Mutations in a helical minibinder against an ArsR-type HTH protein

The target was an HTH arsR-type domain-containing protein, possibly just one domain of it. Its site was mostly helical, combining aromatic and aliphatic side chains with several charged ones.

Target sequence: MAGEAFKALSDPTRRRILELLRAGDLSAGQIAEQFDISKPSISNHLGILRSAGLVSSERQGQSIVYHLNMTVLQEVMEWFYSFGER

Starting binder, 72 residues: EAKRLYAKLLKKLKRTRDPDDEFRFILAFGEVVEKYADDKEIDRYFGGGASDEEMNEIFEKAAVVYYAKYGQ

Folding the sequences together gives this model.
Amino acid sequence: MAGEAFKALSDPTRRRILELLRAGDLSAGQIAEQFDISKPSISNHLGILRSAGLVSSERQGQSIVYHLNMTVLQEVMEWFYSFGER
Amino acid sequence: EAKRLYAKLLKKLKRTRDPDDEFRFILAFGEVVEKYADDKEIDRYFGGGASDEEMNEIFEKAAVVYYAKYGQ
């Protein structure tokens, strides 16, 4: 779980995508507008993030909207806290 | 030093439980993993094969990154 999350987090574009989603839910197109890279490249990054569980997606009308998965992020923090108490 | 920064940061994070600070620390940790680990090392670190000293070293580096980007 944490390993897959941190493999996904080891890319600066994916970290910036997560920052954008922290501020609000966005479609792939809306995310791509924030970067100087192609929409297919953004979709690939989102796929990696979703596979790792860091984002989730849902259809809203004709768009797919992405959400930051706060439950997974909290699980990562609990893992960190367990080491700090040792 | 990095060890003191990590201990201080962890204490603050546990005390406040501010979701934004927790999120920022996760991102800082991801940056350290990008710079210092490949996929095999990541699997070892999170599969229980790394010593406490190895894990603490990574966490200490993450604290340094956190304060450099978000500190004050």
């Amino acid at each position: 779980m944490a390993g897959e999350a941190f493999k996904a987090l080891s890319d600066p574009t994916r970290r910036r995508i997560l920052e954008l989603l922290r501020a609000g839910d966005l479609s792939a197109g809306q995310i791509a507008e924030q970067f100087d890279i192609s929409k297919p490249s953004i979709s690939n990054h989102l796929g990696i993030l979703r596979s790792a569980g860091l984002v989730s997606s849902e259809r809203q009308g004709q768009s797919i909207v992405y959400h930051l998965n706060m439950t997974v992020l909290q699980e990562v923090m609990e893992w960190f806290y367990s080491f700090g108490e040792r | 030093e990095a060890k003191r920064l990590y201990a201080k940061l962890l204490k603050k994070l546990k005390r406040t439980r501010d979701p934004d600070d927790e999120f920022r620390f996760i991102l800082a940790f991801g940056e350290v993993v990008e710079k210092y680990a490949d996929d095999k090392e990541i699997d070892r670190y999170f599969g229980g094969g790394a010593s406490d000293e190895e894990m603490n070293e990574i966490f200490e580096k993450a604290a340094v990154v956190y304060y450099a980007k978000y500190g004050q």

All structures and binding effects here were computed, and none was tested experimentally. Each design was compared with its parent, the best design up to that point, and mutations always refer to the binder.

1. L27H with E34A was predicted to bind more loosely than the parent and was dropped. Binder Leu27 had rested against target Arg15 and Glu19, whereas histidine kept only Arg15. Ala34 still touched target Ser10 but lost the glutamate's salt bridge to Arg15, and hydrophobic packing thinned elsewhere. Either mutation could have been responsible.

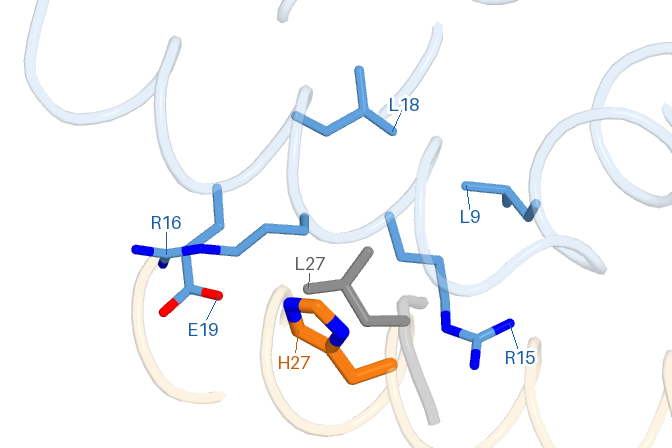
L27H, with the old side chain gray, the new one orange, and target Leu9, Arg15, Arg16, Leu18 and Glu19 blue. The close-ups each come from a single predicted structure, whose polar contacts are dashed; a bond that most other predictions lack is treated as absent in the text.

2. With F29L, predicted binding improved, and this became the parent. Binder Phe29 had touched target Phe6 and Phe80. Leucine kept only Phe6, while the backbone of neighboring binder Gly30 gained a hydrogen bond to target Arg15. A smaller hydrophobic side chain may have let the second helix settle more comfortably.

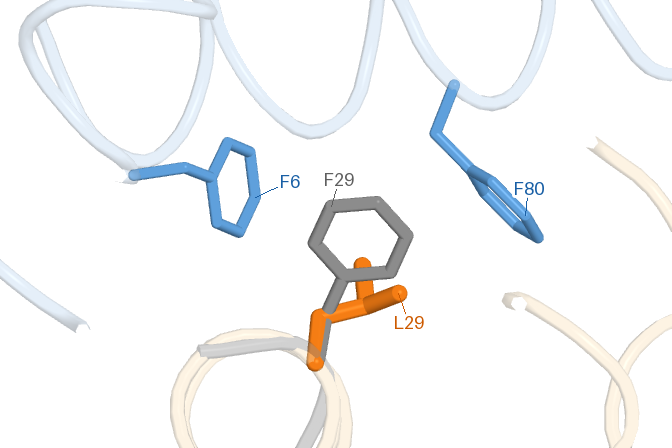
F29L with target Phe6 and Phe80.

3. The V33S mutation seemed to do nothing to predicted binding and was not kept. Binder Val33 only grazed target Phe6 and Ser10, while serine hydrogen-bonded to the Phe6 backbone. Binder Phe46 also traded some packing for a backbone hydrogen bond, so gains and losses may have canceled.

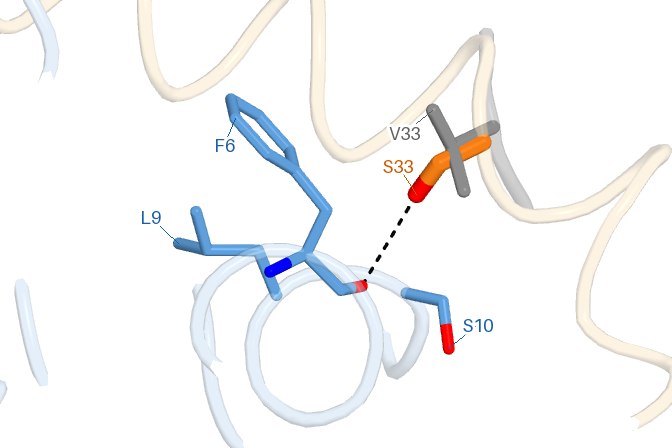
V33S beside target Phe6, Leu9 and Ser10.

4. Given D39N, the binder was expected to bind no differently, so the parent stayed. Aspartate and asparagine both lay against target Lys7, suggesting that this contact did not need a negative charge.

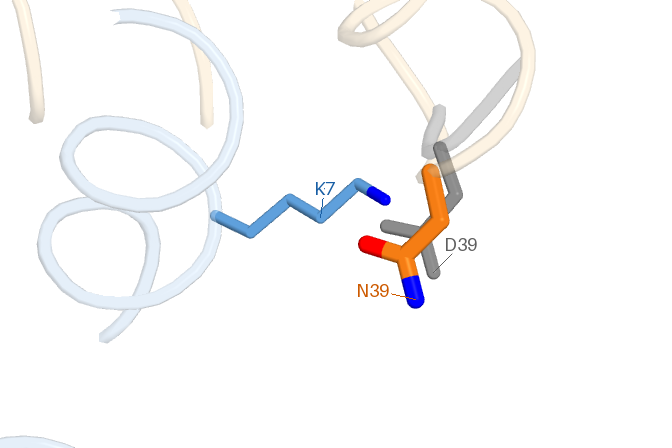
D39N with target Lys7.

5. Put simply, L29Y with G30W made the modeled binder stick far less tightly, and both were discarded. Binder Tyr29 touched target Phe80 instead of Phe6. Trp30 gave up glycine's backbone hydrogen bond to target Arg15, bonded to the Phe6 backbone, and pressed against Phe6, Leu9, Ser10 and Arg15. Meanwhile, binder Tyr6 and Leu10 lost target Phe80, and binder Arg24 approached the like-charged target Arg22. The added bulk plausibly shifted the binder, though neither mutation was tested alone.

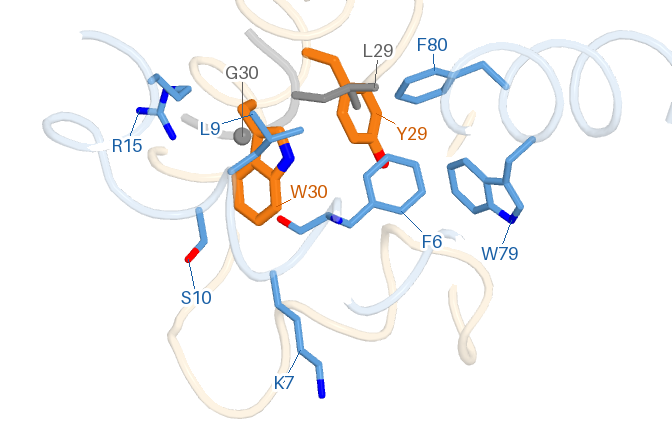
G30W and L29Y with target Phe6, Lys7, Leu9, Ser10, Arg15, Trp79 and Phe80.

6. K14A was predicted to be indistinguishable from the parent and was left out. Binder Lys14 had leaned on target Tyr81, which alanine hardly reached. That contact apparently contributed little.

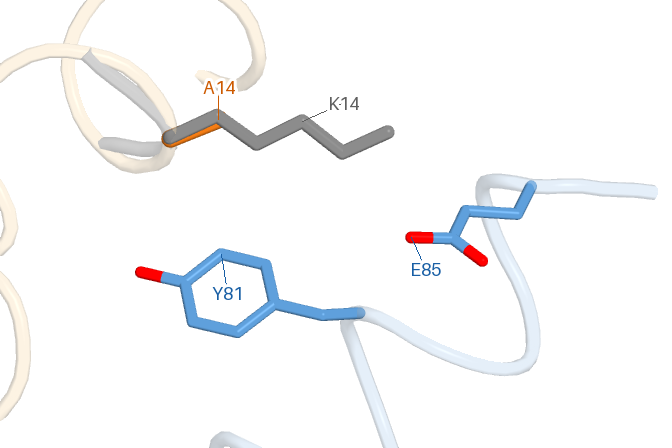
K14A near target Tyr81 and Glu85.

7. With F25W, modeled binding was essentially untouched, and the parent stood. Both rings lay against target Met77 and Phe80, so the larger indole fitted without finding a new partner.

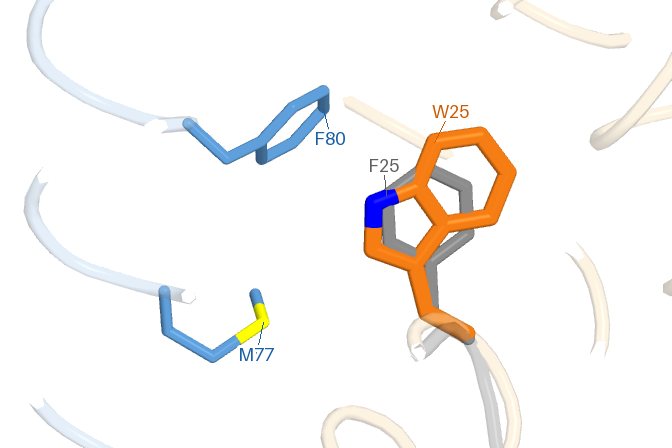
F25W with target Met77 and Phe80.

8. The L10M mutation appeared neutral in the model and was not adopted. Methionine met target Phe80 as leucine had, consistent with an exchange of similarly sized hydrophobic side chains.

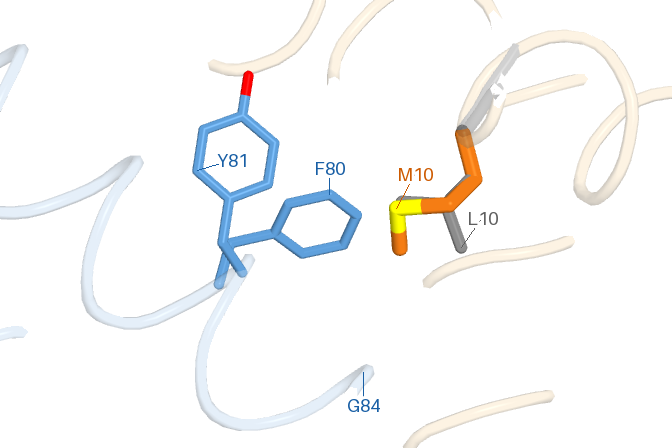
L10M beside target Phe80, Tyr81 and Gly84.

9. Given E31Q, the binder was predicted to bind about as well, and it kept Glu31. The glutamate had touched target Arg15 without a salt bridge, which may explain why a neutral amide could make the same contact at no cost.

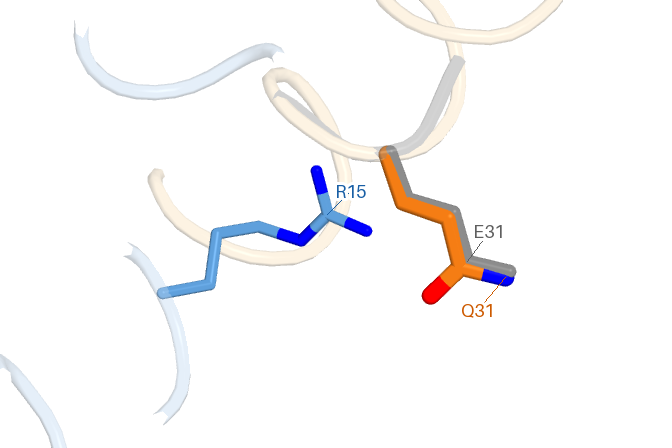
E31Q with target Arg15.

10. In short, E34D left the predicted grip as before and was not carried forward. The shorter acid kept the salt bridge to target Arg15 and hydrogen-bonded to Ser10, but no longer reached Pro12. Binder Ile26 lost target Leu9, and binder Gly30 lost its bond to Arg15. Preserving the charge pair may have mattered more than side-chain length.

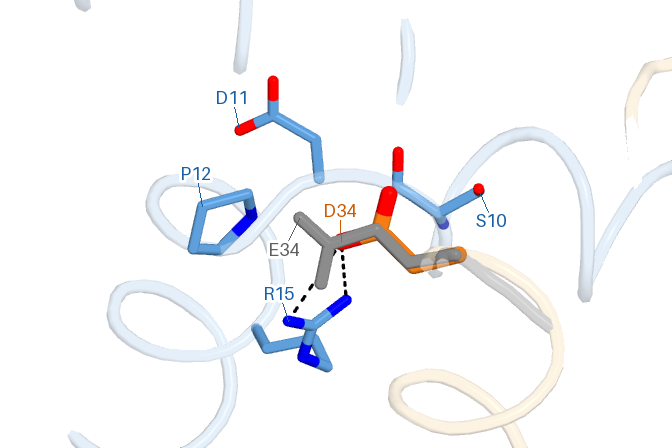
E34D with target Ser10, Asp11, Pro12 and Arg15.

11. G30A came out level with the parent in predicted binding, so glycine stayed. Alanine touched target Phe6 and Leu9 but gave up the backbone bond to Arg15, while binder Ile26 exchanged target Leu9 for Phe6. There seemed to be room for a methyl group here, with no net benefit.

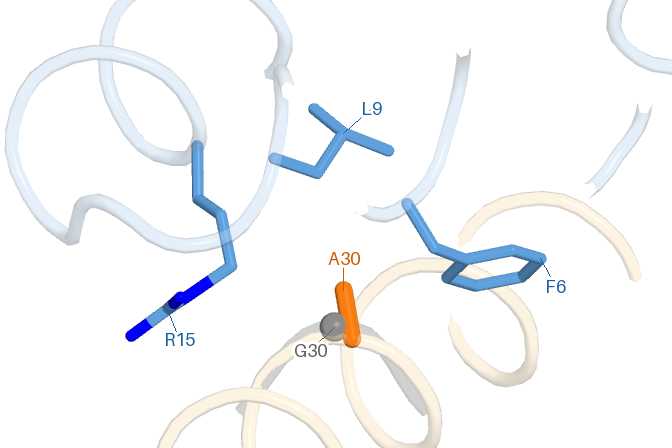
G30A near target Phe6, Leu9 and Arg15.

12. With E31R and D39H together, computed binding was about unchanged, and neither was kept. Binder Arg31 still touched target Arg15, despite bringing two positive charges close, and His39 retained the contact with target Lys7. Both positions appeared tolerant of changes in charge.

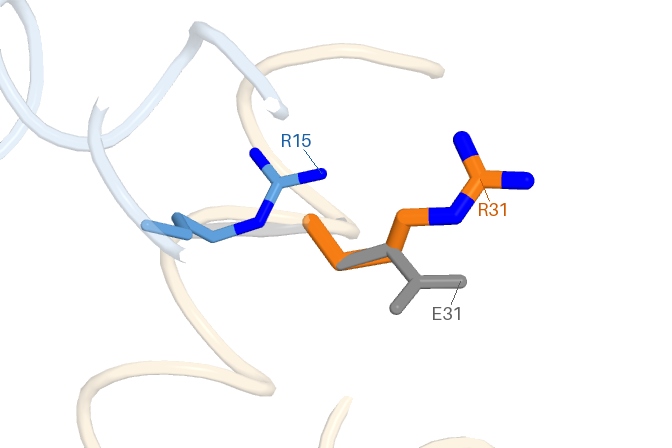
E31R with target Arg15.

13. The A37L mutation seemed to help predicted binding, and this design became the parent. Neither residue at this binder loop position touched the target steadily. Elsewhere, binder Val33 gained target Phe6 and Gly30 lost its bond to target Arg15. Both shifts had also appeared in neutral designs, so the contacts did not explain the gain.

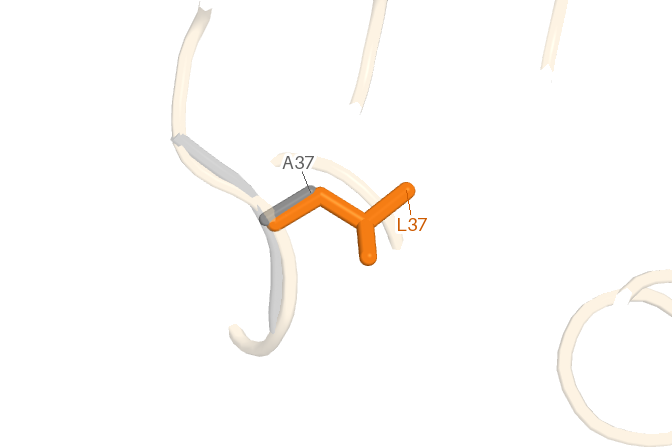
A37L, with no target residue close enough to be drawn.

14. Given F59L, the binder was expected to bind much the same, and the parent was retained. Phe59, in the binder's fourth helix, had contacted target Trp79, Phe80 and Phe83. Leucine lost Trp79, but covering the two phenylalanines apparently sufficed.

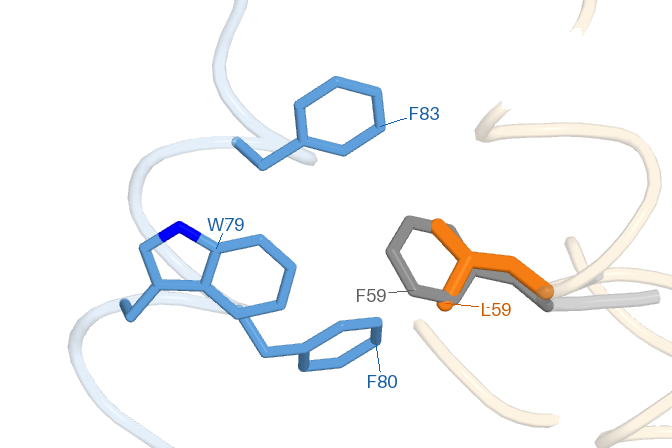
F59L with target Trp79, Phe80 and Phe83.

15. Put simply, D39N, now on the parent carrying Leu37, left predicted affinity as before and was again set aside. The contact with target Lys7 survived the loss of charge, as in design 4.

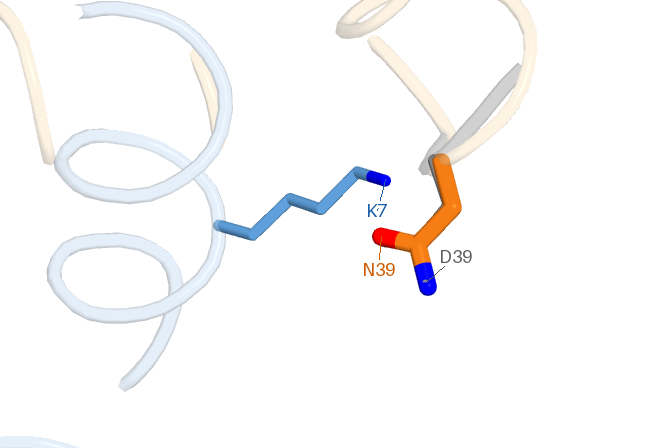
D39N beside target Lys7.

16. L29Y with F46S was predicted to be looser than the parent and was rejected. Binder Tyr29 kept leucine's contact with target Phe6. Phe46, in the binder's third helix, had spanned target Ala2, Gly3, Phe6 and Trp79, whereas serine reached only Gly3, hydrogen-bonding to its backbone. Losing that aromatic cover was a plausible cause, but the tyrosine could also have contributed.

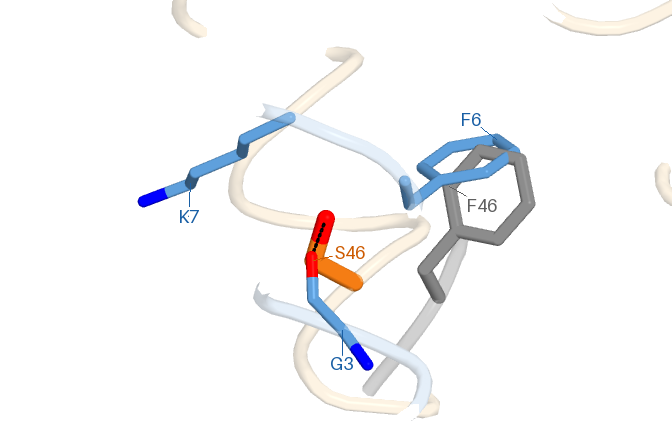
F46S, with the old binder laid onto the new pose, near target Gly3, Phe6 and Lys7.

17. With E1S and I58L, predicted binding improved, and both entered the parent. Position 1 lay at the binder's N-terminus and position 58 in its fourth helix, and neither had a steady target contact before or after. The contacts offered no explanation, and the two effects could not be separated.

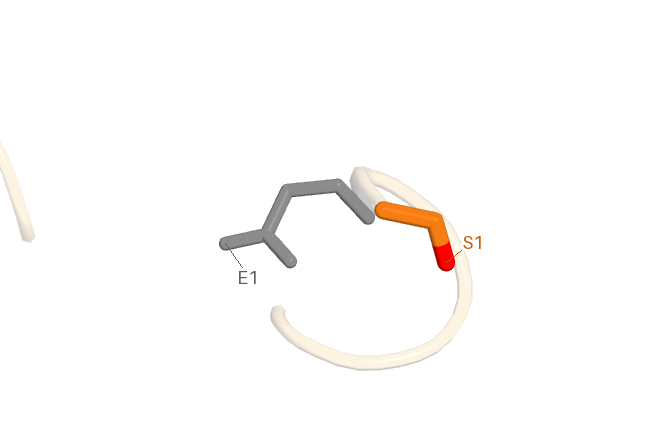
E1S, with no target residue near enough to be shown.

18. The L10V mutation seemed to make no difference to modeled binding and was not kept. Valine still reached target Phe80. Together with L10M, this suggested that several hydrophobic shapes could serve here.

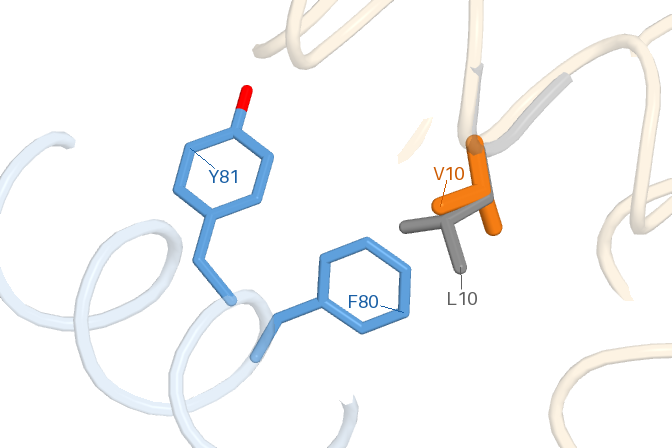
L10V with target Phe80 and Tyr81.

19. Given K14N, the binder was predicted to bind no differently, and the parent stayed. Asparagine lay against target Tyr81 as lysine had. As with K14A, neither length nor positive charge appeared necessary.

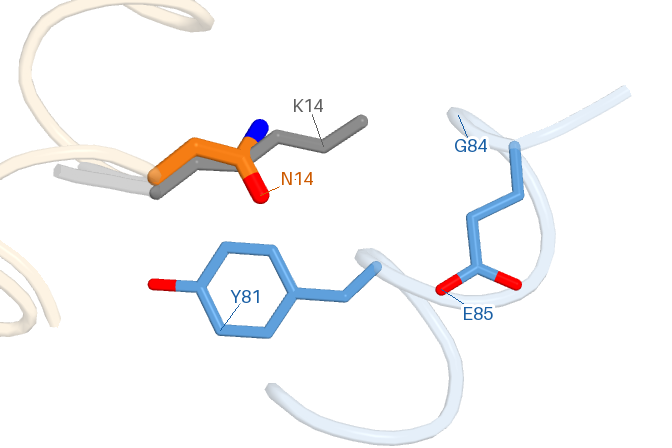
K14N near target Tyr81, Gly84 and Glu85.

The best overall was design 17, carrying E1S, F29L, A37L and I58L. It was predicted to bind far better than the start, with a confidently modeled interface.

Final sequence: SAKRLYAKLLKKLKRTRDPDDEFRFILALGEVVEKYLDDKEIDRYFGGGASDEEMNELFEKAAVVYYAKYGQ

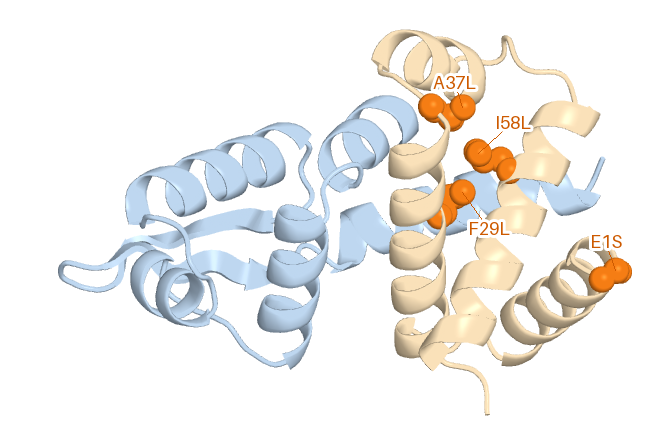
The final complex, with the target pale blue, the binder pale orange, and side chains that differ from the start as orange spheres.

The predictions favored a hydrophobic center on the binder's second helix. There, Phe23, Phe25, Ile26 and Leu27 covered a target surface including Leu9, Leu18, Leu73, Met77 and Phe80. Beside target Phe6, leucine was preferred to phenylalanine at binder position 29, and glycine or alanine suited position 30. Binder Phe46, Met55 and Phe59 extended the cover to target Trp79 and Phe83, with leucine also acceptable at 59.

Around that center, the favored designs kept an acid at binder position 34 for target Arg15. Binder Arg17, Asp20, Asp43 and Asp52 paired with target Glu78, Arg22, Lys7 and Arg86, respectively, though these bridges were never probed by mutation. Binder positions 14, 31 and 39 were permissive, while Leu37 and the Ser1/Leu58 pair were favored without steady target contact.

The predictions argued against bulky aromatics at binder positions 29 and 30 together, Tyr29 combined with serine at 46, and histidine at 27 combined with loss of the acid at 34.